Researcher: The target is a phage XkdN-like protein from Clostridiaceae.

Target sequence: MSKESMKKATFKDIINKKLKRDQDKLKVVEIPVTSMGKKIPFVKPDDDVILDIMDEISTESTVSQQMAVTRKLIYMSCPMLQDPELHKEINVVDPFDVVKEVFDIADVNEIGEHLSKLIGMDKVTEDIKN

Starting binder: MSELYELIKEAVEEGDEERLLEIMRGYGARIAMFFLSLRINGVLARPDNPDGARKIELIMRVQRRIAEEDRRAQ

Modelled complex:
Amino acid sequence: MSKESMKKATFKDIINKKLKRDQDKLKVVEIPVTSMGKKIPFVKPDDDVILDIMDEISTESTVSQQMAVTRKLIYMSCPMLQDPELHKEINVVDPFDVVKEVFDIADVNEIGEHLSKLIGMDKVTEDIKN
Amino acid sequence: MSELYELIKEAVEEGDEERLLEIMRGYGARIAMFFLSLRINGVLARPDNPDGARKIELIMRVQRRIAEEDRRAQ
């Protein structure tokens, strides 16, 4: 469909887009963690949070630095890991150390792959919904 | 984005370095580095993958080529 054939948006179309985005923010994706034999609930972070995380990767980042960014993405996508009661229970002072304390490298890799699907899916989903 | 994820995964699985580079050029260096790093996680998630090392090397070569192109554009 060419851009010239698209109809002009109304005020209501803009409101409906906001309402749909608000509902999409409530969606929970259960990600399997093989080492636990359980699924953990994840929520796609706001776009601004994802952009902040992307700002921590540069063209000079090492694999280790890239892994640290993946751990931050996991933390920011998982409300259970962000819960102060969990931090207290496992005696973690720096919240960003939660992922390193709970998940080994294999877990981080597994969860990271599922999160890559979650982040990418938003763009395709918006195109398909029309 | 399921389509981007699948395009990256397919190019890596097929060993198609030039296709992967072309896909990543469409997104700019920072976004490319980010999604390529997530693909590395995906390859490492299956340590019994017989071609894992080769796939990591391919992804890292594309990361380096993207970085070089970015520096030359500066």
């Amino acid at each position: 469909m060419s851009k010239e054939s698209m109809k002009k948006a109304t005020f209501k179309d803009i409101i409906n887009k906001k309402l749909k985005r608000d509902q999409d923010k409530l969606k929970v994706v259960e990600i399997p963690v093989t080492s636990m034999g359980k699924k953990i609930p994840f929520v796609k972070p706001d776009d601004d949070v994802i952009l902040d995380i992307m700002d921590e990767i540069s063209t000079e980042s090492t694999v280790s630095q890239q892994m640290a960014v993946t751990r931050k993405l996991i933390y920011m996508s998982c409300p259970m890991l962000q819960d102060p009661e969990l931090h207290k229970e496992i005696n973690v002072v720096d919240p960003f150390d939660v992922v390193k304390e709970v998940f080994d490298i294999a877990d981080v890799n597994e969860i990271g792959e599922h999160l890559s699907k979650l982040i990418g899916m938003d763009k395709v989903t918006e195109d398909i919904k029309n | 984005m399921s389509e981007l994820y699948e395009l990256i995964k397919e190019a890596v699985e097929e060993g198609d370095e030039e296709r992967l580079l072309e896909i990543m050029r469409g997104y700019g260096a920072r976004i490319a580095m980010f999604f390529l790093s997530l693909r590395i996680n995906g390859v490492l998630a299956r340590p019994d993958n017989p071609d894992g090392a080769r796939k990591i090397e391919l992804i890292m070569r594309v990361q380096r080529r993207i970085a070089e192109e970015d520096r030359r554009a500066q």

Modeller: All structures and binding outcomes here are computed predictions, with no experiment behind them.

Researcher: Does the A45L variant lose or gain affinity relative to the starting binder?

Modeller: It loses a great deal of predicted affinity. Binder Ala45, in helix 3, sits against target Asn109, and with leucine there is no reliable binding pose. That suggests little room for a larger side chain.

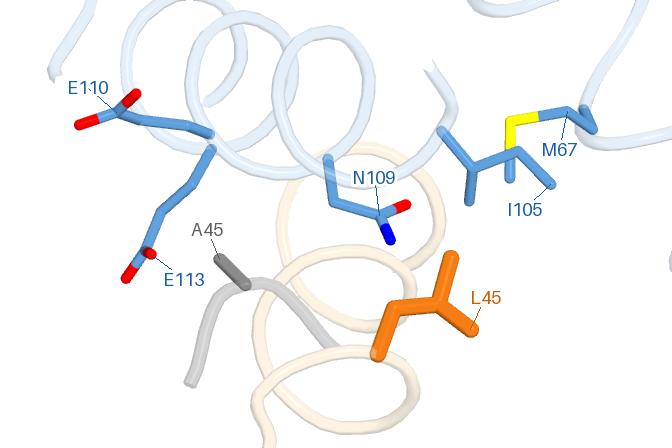
A45L laid onto the earlier pose near target Ile105, Asn109 and Glu110, with the old side chain gray, the new one orange and target residues blue. Only one of the repeated predictions is pictured each time, with dashes for its possible hydrogen bonds; the discussion ignores those that don't recur across predictions.

Researcher: Is binding diminished in the variant with L44R and A45I?

Modeller: Yes, predicted binding is greatly diminished. Binder Leu44 and Ala45 both touch target Asn109, and the variant cannot be placed with confidence. Charge at 44 or bulk at 45 could be responsible, but their effects are not separated.

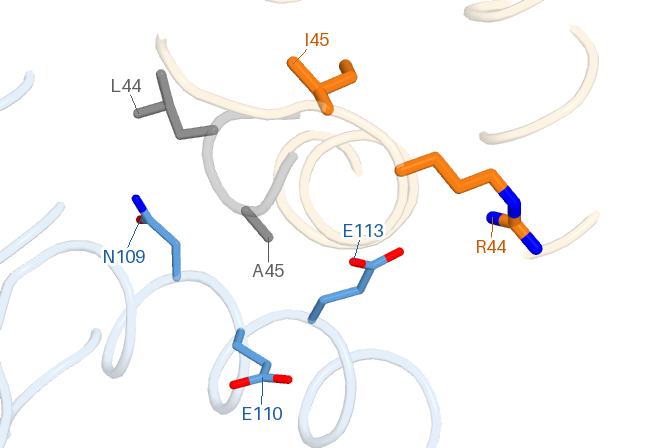
L44R and A45I laid onto the earlier pose, near target Asn109, Glu110 and Glu113.

Researcher: If the Q63M variant were made, would it lose grip on the target?

Modeller: Yes, its grip is expected to loosen sharply. Binder Gln63, in helix 4, hydrogen-bonds to target Gln66. Methionine has similar reach but lacks the amide, which may be why no dependable pose emerges.

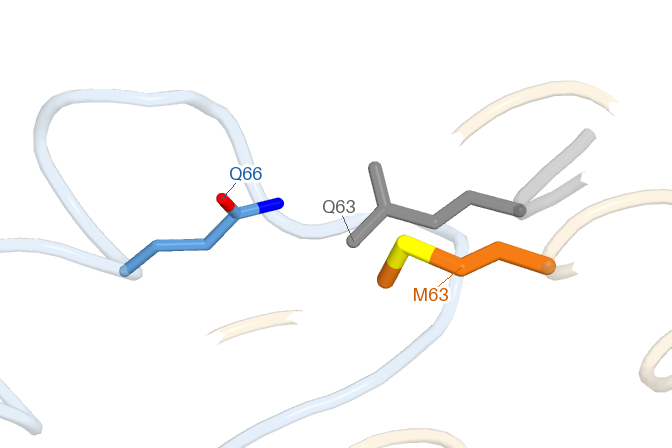
Q63M beside target Gln66.

Researcher: True or false: R65V changes binding very little.

Modeller: False; predicted binding deteriorates. Binder Arg65, in helix 4, has no lasting contact with the target, yet the pose becomes uncertain with valine. The contacts don't explain this, though valine generally suits helices less well.

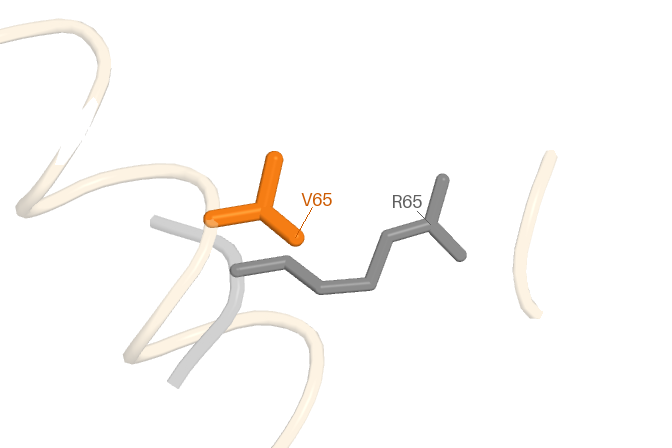
R65V, with no target residue close enough to draw.

Researcher: Do I31R and L44A together make the binder bind better?

Modeller: Yes, predicted binding goes up, and this becomes the parent sequence. In helix 3, binder Ile31 only grazes target Met54, whereas the longer, polar Arg31 hydrogen-bonds to the backbone of target Met121. The pose shifts, and binder position 44 trades target Asn109 for Met67. Binder Tyr5 switches its hydrogen bond from target Glu113 to Ser116, and binder Phe34 reaches target Leu73. This variant alone cannot assign credit to either mutation.

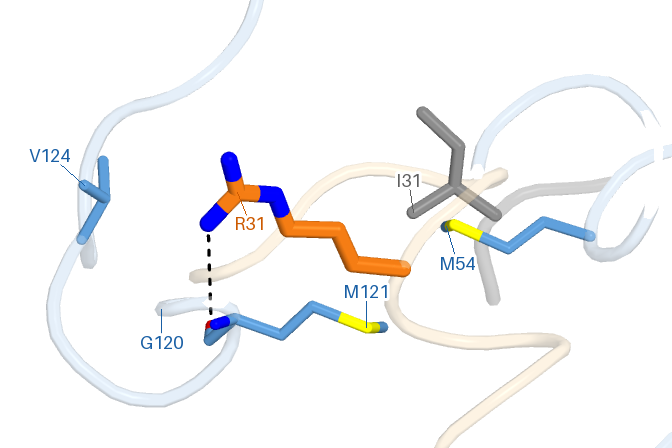
I31R near target Met54, Gly120, Met121 and Val124.

Researcher: What happens to affinity when G28Y is introduced?

Modeller: Predicted affinity falls steeply. Binder Gly28 lies in a loop without a regular target partner, and the tyrosine variant has no trustworthy pose. Lost contacts don't account for it; perhaps the loop needs glycine's flexibility or small size.

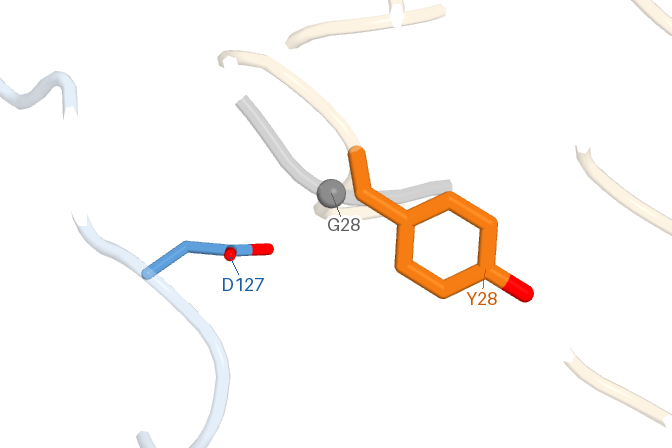
G28Y laid onto the earlier pose, near target Asp127.

Researcher: Does R31V lose or gain affinity relative to the parent sequence?

Modeller: It loses predicted affinity. Valine is short and its side chain cannot hydrogen-bond, so the link to the backbone of target Met121 disappears, a likely cause. Binder Tyr5 also lets go of target Ser116.

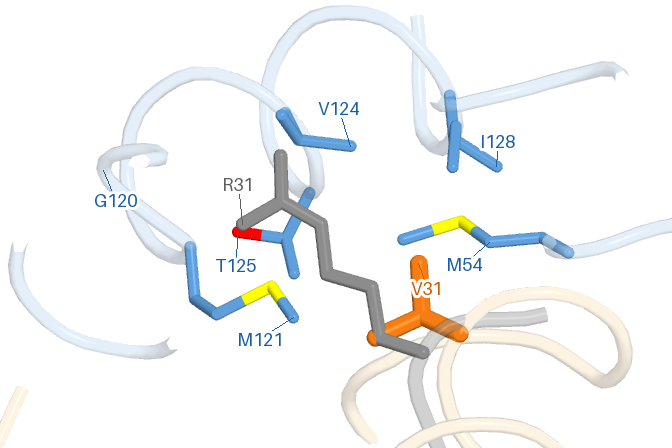
R31V near target Met54, Met121, Val124 and Thr125.

Researcher: Is binding diminished in the I40F variant?

Modeller: Yes, severely, in the prediction. Binder Ile40, in helix 3, rests against target Val63. Phenylalanine keeps no consistent contact and the binder sits differently, suggesting that the ring doesn't fit this hydrophobic spot.

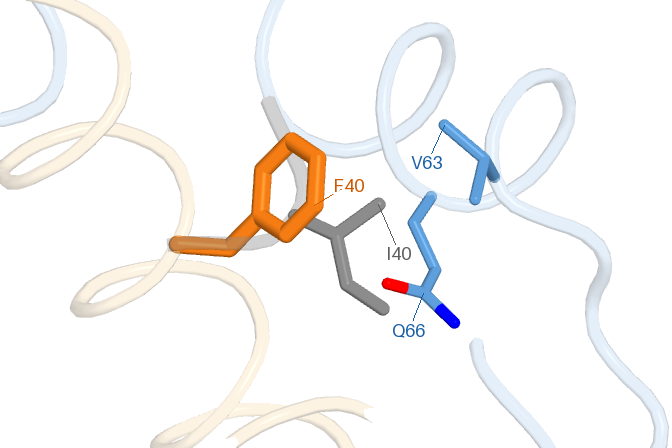
I40F beside target Val63 and Gln66.

Researcher: Would the Q63I variant lose grip on the target?

Modeller: Yes, its modelled grip loosens drastically. Isoleucine cannot make binder Gln63's hydrogen bond to target Gln66, and the pose is unresolved. Together with the methionine result, this points to a need for a polar side chain here.

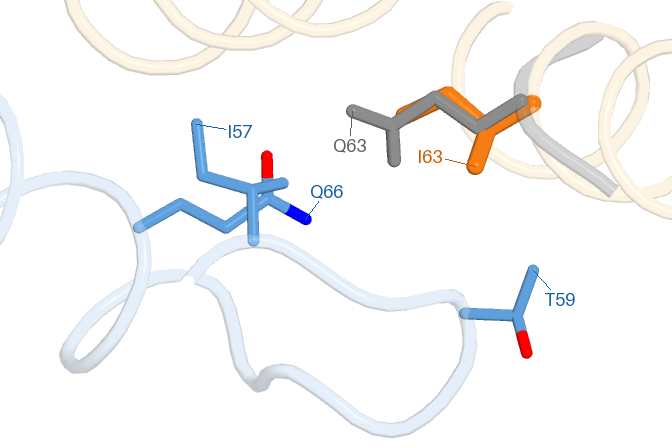
Q63I laid onto the earlier pose, near target Ile57, Thr59 and Gln66.

Researcher: True or false: compared with the parent sequence, I40L changes binding very little.

Modeller: False; computed binding deteriorates, though less than with phenylalanine. Leucine still touches target Val63, but binder Tyr5 loses its hydrogen bond to target Ser116. Isoleucine's shape may seat the helix better, although the local contacts don't show why.

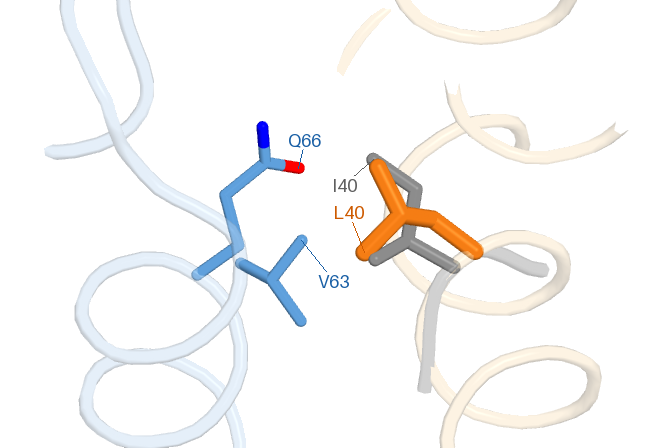
I40L beside target Val63 and Gln66.

Researcher: Does combining R31V with S37Q improve binding?

Modeller: No, it is predicted to bind far worse. In the parent sequence, Arg31 bonds to target Met121, and binder Ser37, in helix 3, lies against target Gln66. The variant has no convincing pose. R31V alone costs less, so glutamine at 37 probably adds harm, perhaps by crowding.

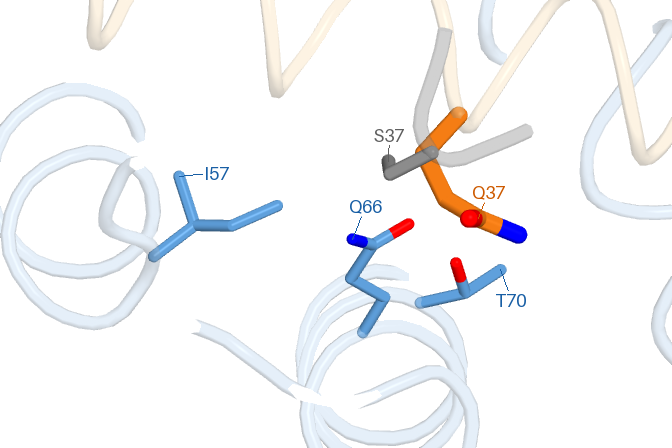
S37Q near target Ile57, Gln66 and Thr70.

Researcher: What happens to affinity with R31P?

Modeller: Predicted affinity falls. Proline merely brushes target Met54 and Met121 and cannot supply arginine's hydrogen bond. It may also strain helix 3, but the missing bond would explain both this result and valine's.

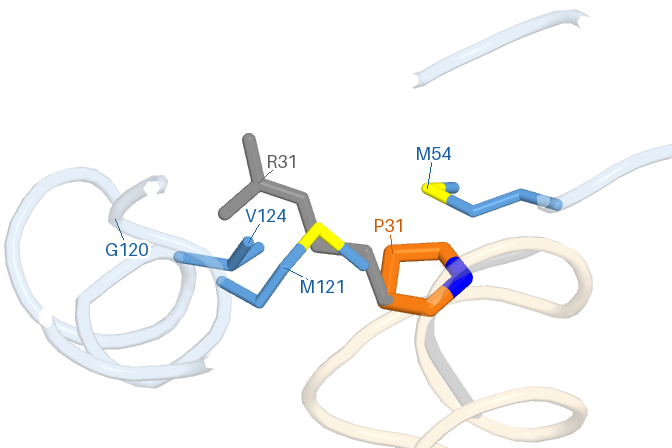
R31P near target Met54, Gly120, Met121 and Val124.

Researcher: Does the A44L variant lose or gain affinity?

Modeller: It gains predicted affinity and becomes the parent sequence. Binder Ala44 touches target Met67, while the restored leucine also reaches target Ile105, plausibly covering this hydrophobic patch better. Binder Ser37 adds hydrogen bonding to the side chain and backbone of target Gln66. Only I31R now differs from the start, so the earlier gain appears to belong to arginine.

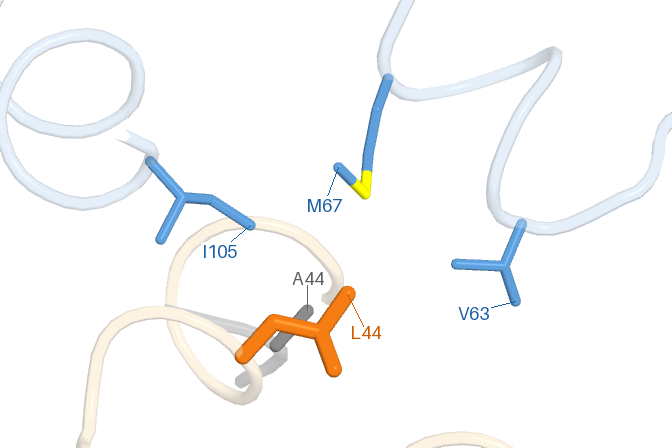
A44L near target Val63, Met67 and Ile105.

Researcher: Is binding diminished in the S37G variant?

Modeller: Yes, modelled binding is greatly diminished. Without serine's hydroxyl, the hydrogen bonding to target Gln66 is gone and hardly any contact remains. Glycine may also destabilize helix 3.

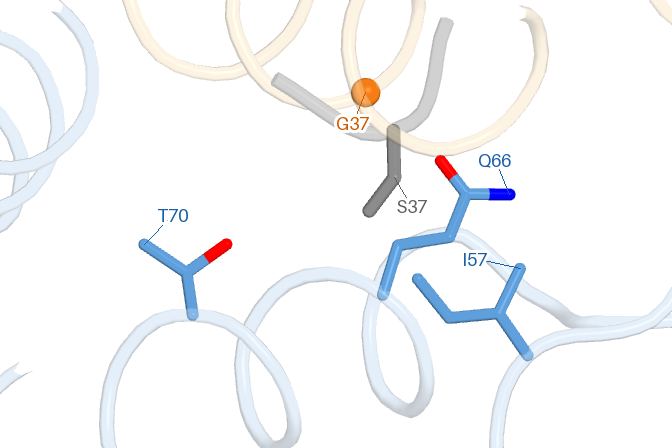
S37G near target Ile57, Gln66 and Thr70.

Researcher: If the N41S variant were made, would it lose grip?

Modeller: No, its grip is expected to tighten, and it becomes the parent sequence. Binder Asn41, in helix 3, leans on target Asn109. Serine hydrogen-bonds to that residue and also meets target Met67 and Ile105, although binder Ser37 gives up its bond to the backbone of target Gln66. The smaller polar side chain seems to fit more snugly between the target's helices.

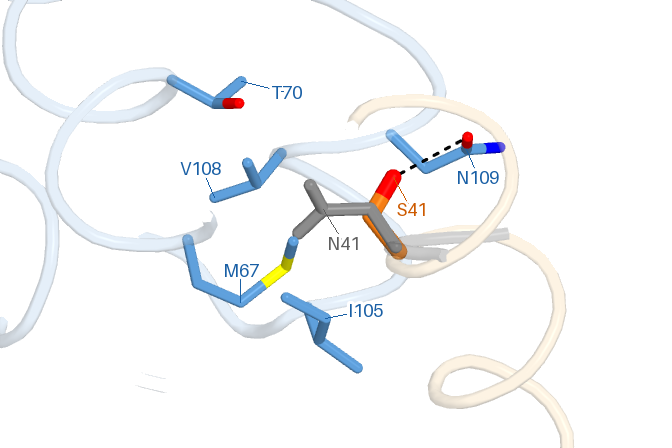
N41S near target Met67, Thr70, Ile105 and Asn109.

Researcher: True or false: M24G changes binding very little.

Modeller: False; predicted binding improves, and the mutation joins the parent sequence. Neither methionine nor glycine at this helix 2 position holds a target contact, so the effect is presumably indirect. Binder Ser2 and Tyr5 gain contact with target Ser116, including a backbone hydrogen bond for Ser2, while binder Met33 and Phe34 lose touch with target Ile57. The contacts don't establish why that trade is favorable.

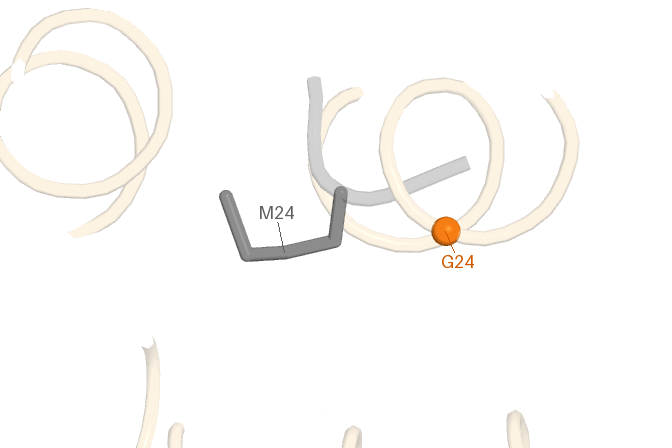
M24G, with no target residue close enough to draw.

Researcher: Does A45F make the binder bind better?

Modeller: No, predicted binding is far worse. Binder Ala45 nestles against target Ile105 and Ala106. Phenylalanine keeps only the Ala106 contact, and binder Arg31 stops resting against target Met121. As with leucine at 45, excess bulk is the likely problem.

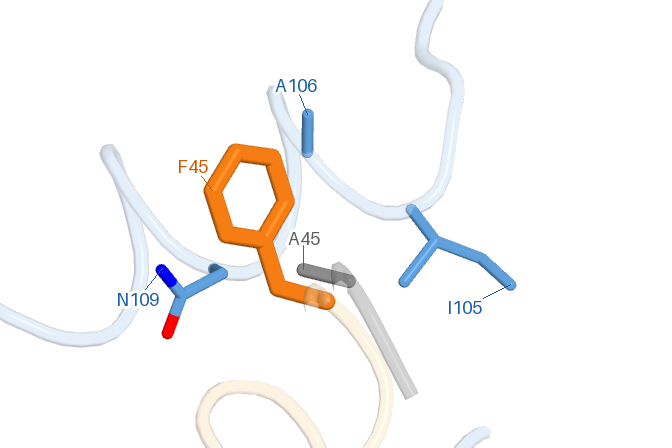
A45F near target Ile105, Ala106 and Asn109.

Researcher: Which variant ranks best overall?

Modeller: The one carrying M24G, I31R and N41S. Its predicted binding is far better than the starting binder's, and its interface is modelled with confidence.

Final binder: MSELYELIKEAVEEGDEERLLEIGRGYGARRAMFFLSLRISGVLARPDNPDGARKIELIMRVQRRIAEEDRRAQ

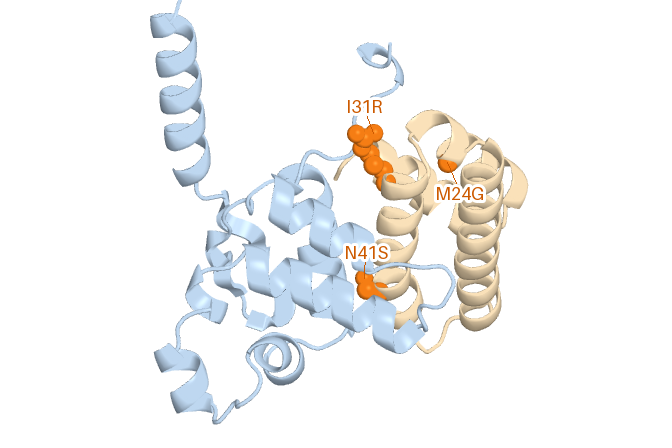
The whole final complex, with the target pale blue, the binder pale orange and the side chains that differ from the start as orange spheres.

Researcher: What does this target want from a binder?

Modeller: The predictions favor an interface carried by binder helix 3, with side chains closely matched in size to their sites. They prefer serine at 37 and 41, hydrogen-bonding to target Gln66 and Asn109 respectively. They also prefer isoleucine at 40, leucine at 44 against target Met67 and Ile105, and a small alanine at 45. Position 31 does best with a long hydrogen-bond donor: in the final model, Arg31 lies along target Met121 and bonds to target Thr125. From helix 4, binder Gln63 gives target Gln66 another polar partner.

Other modelled contacts are untested by mutation. Binder Phe34 meets the hydrophobic target residues Ile53, Met54 and Leu73. Binder Arg30 forms a salt bridge with target Asp55, as binder Lys9 and Arg39 do with target Glu113.

The predictions disfavor bulk at binder position 45, glycine and probably glutamine at 37, phenylalanine or leucine at 40, valine or proline at 31, and hydrophobic replacements at 63. Positions without direct contact matter too: glycine is favored at 24 and 28, and arginine over valine at 65.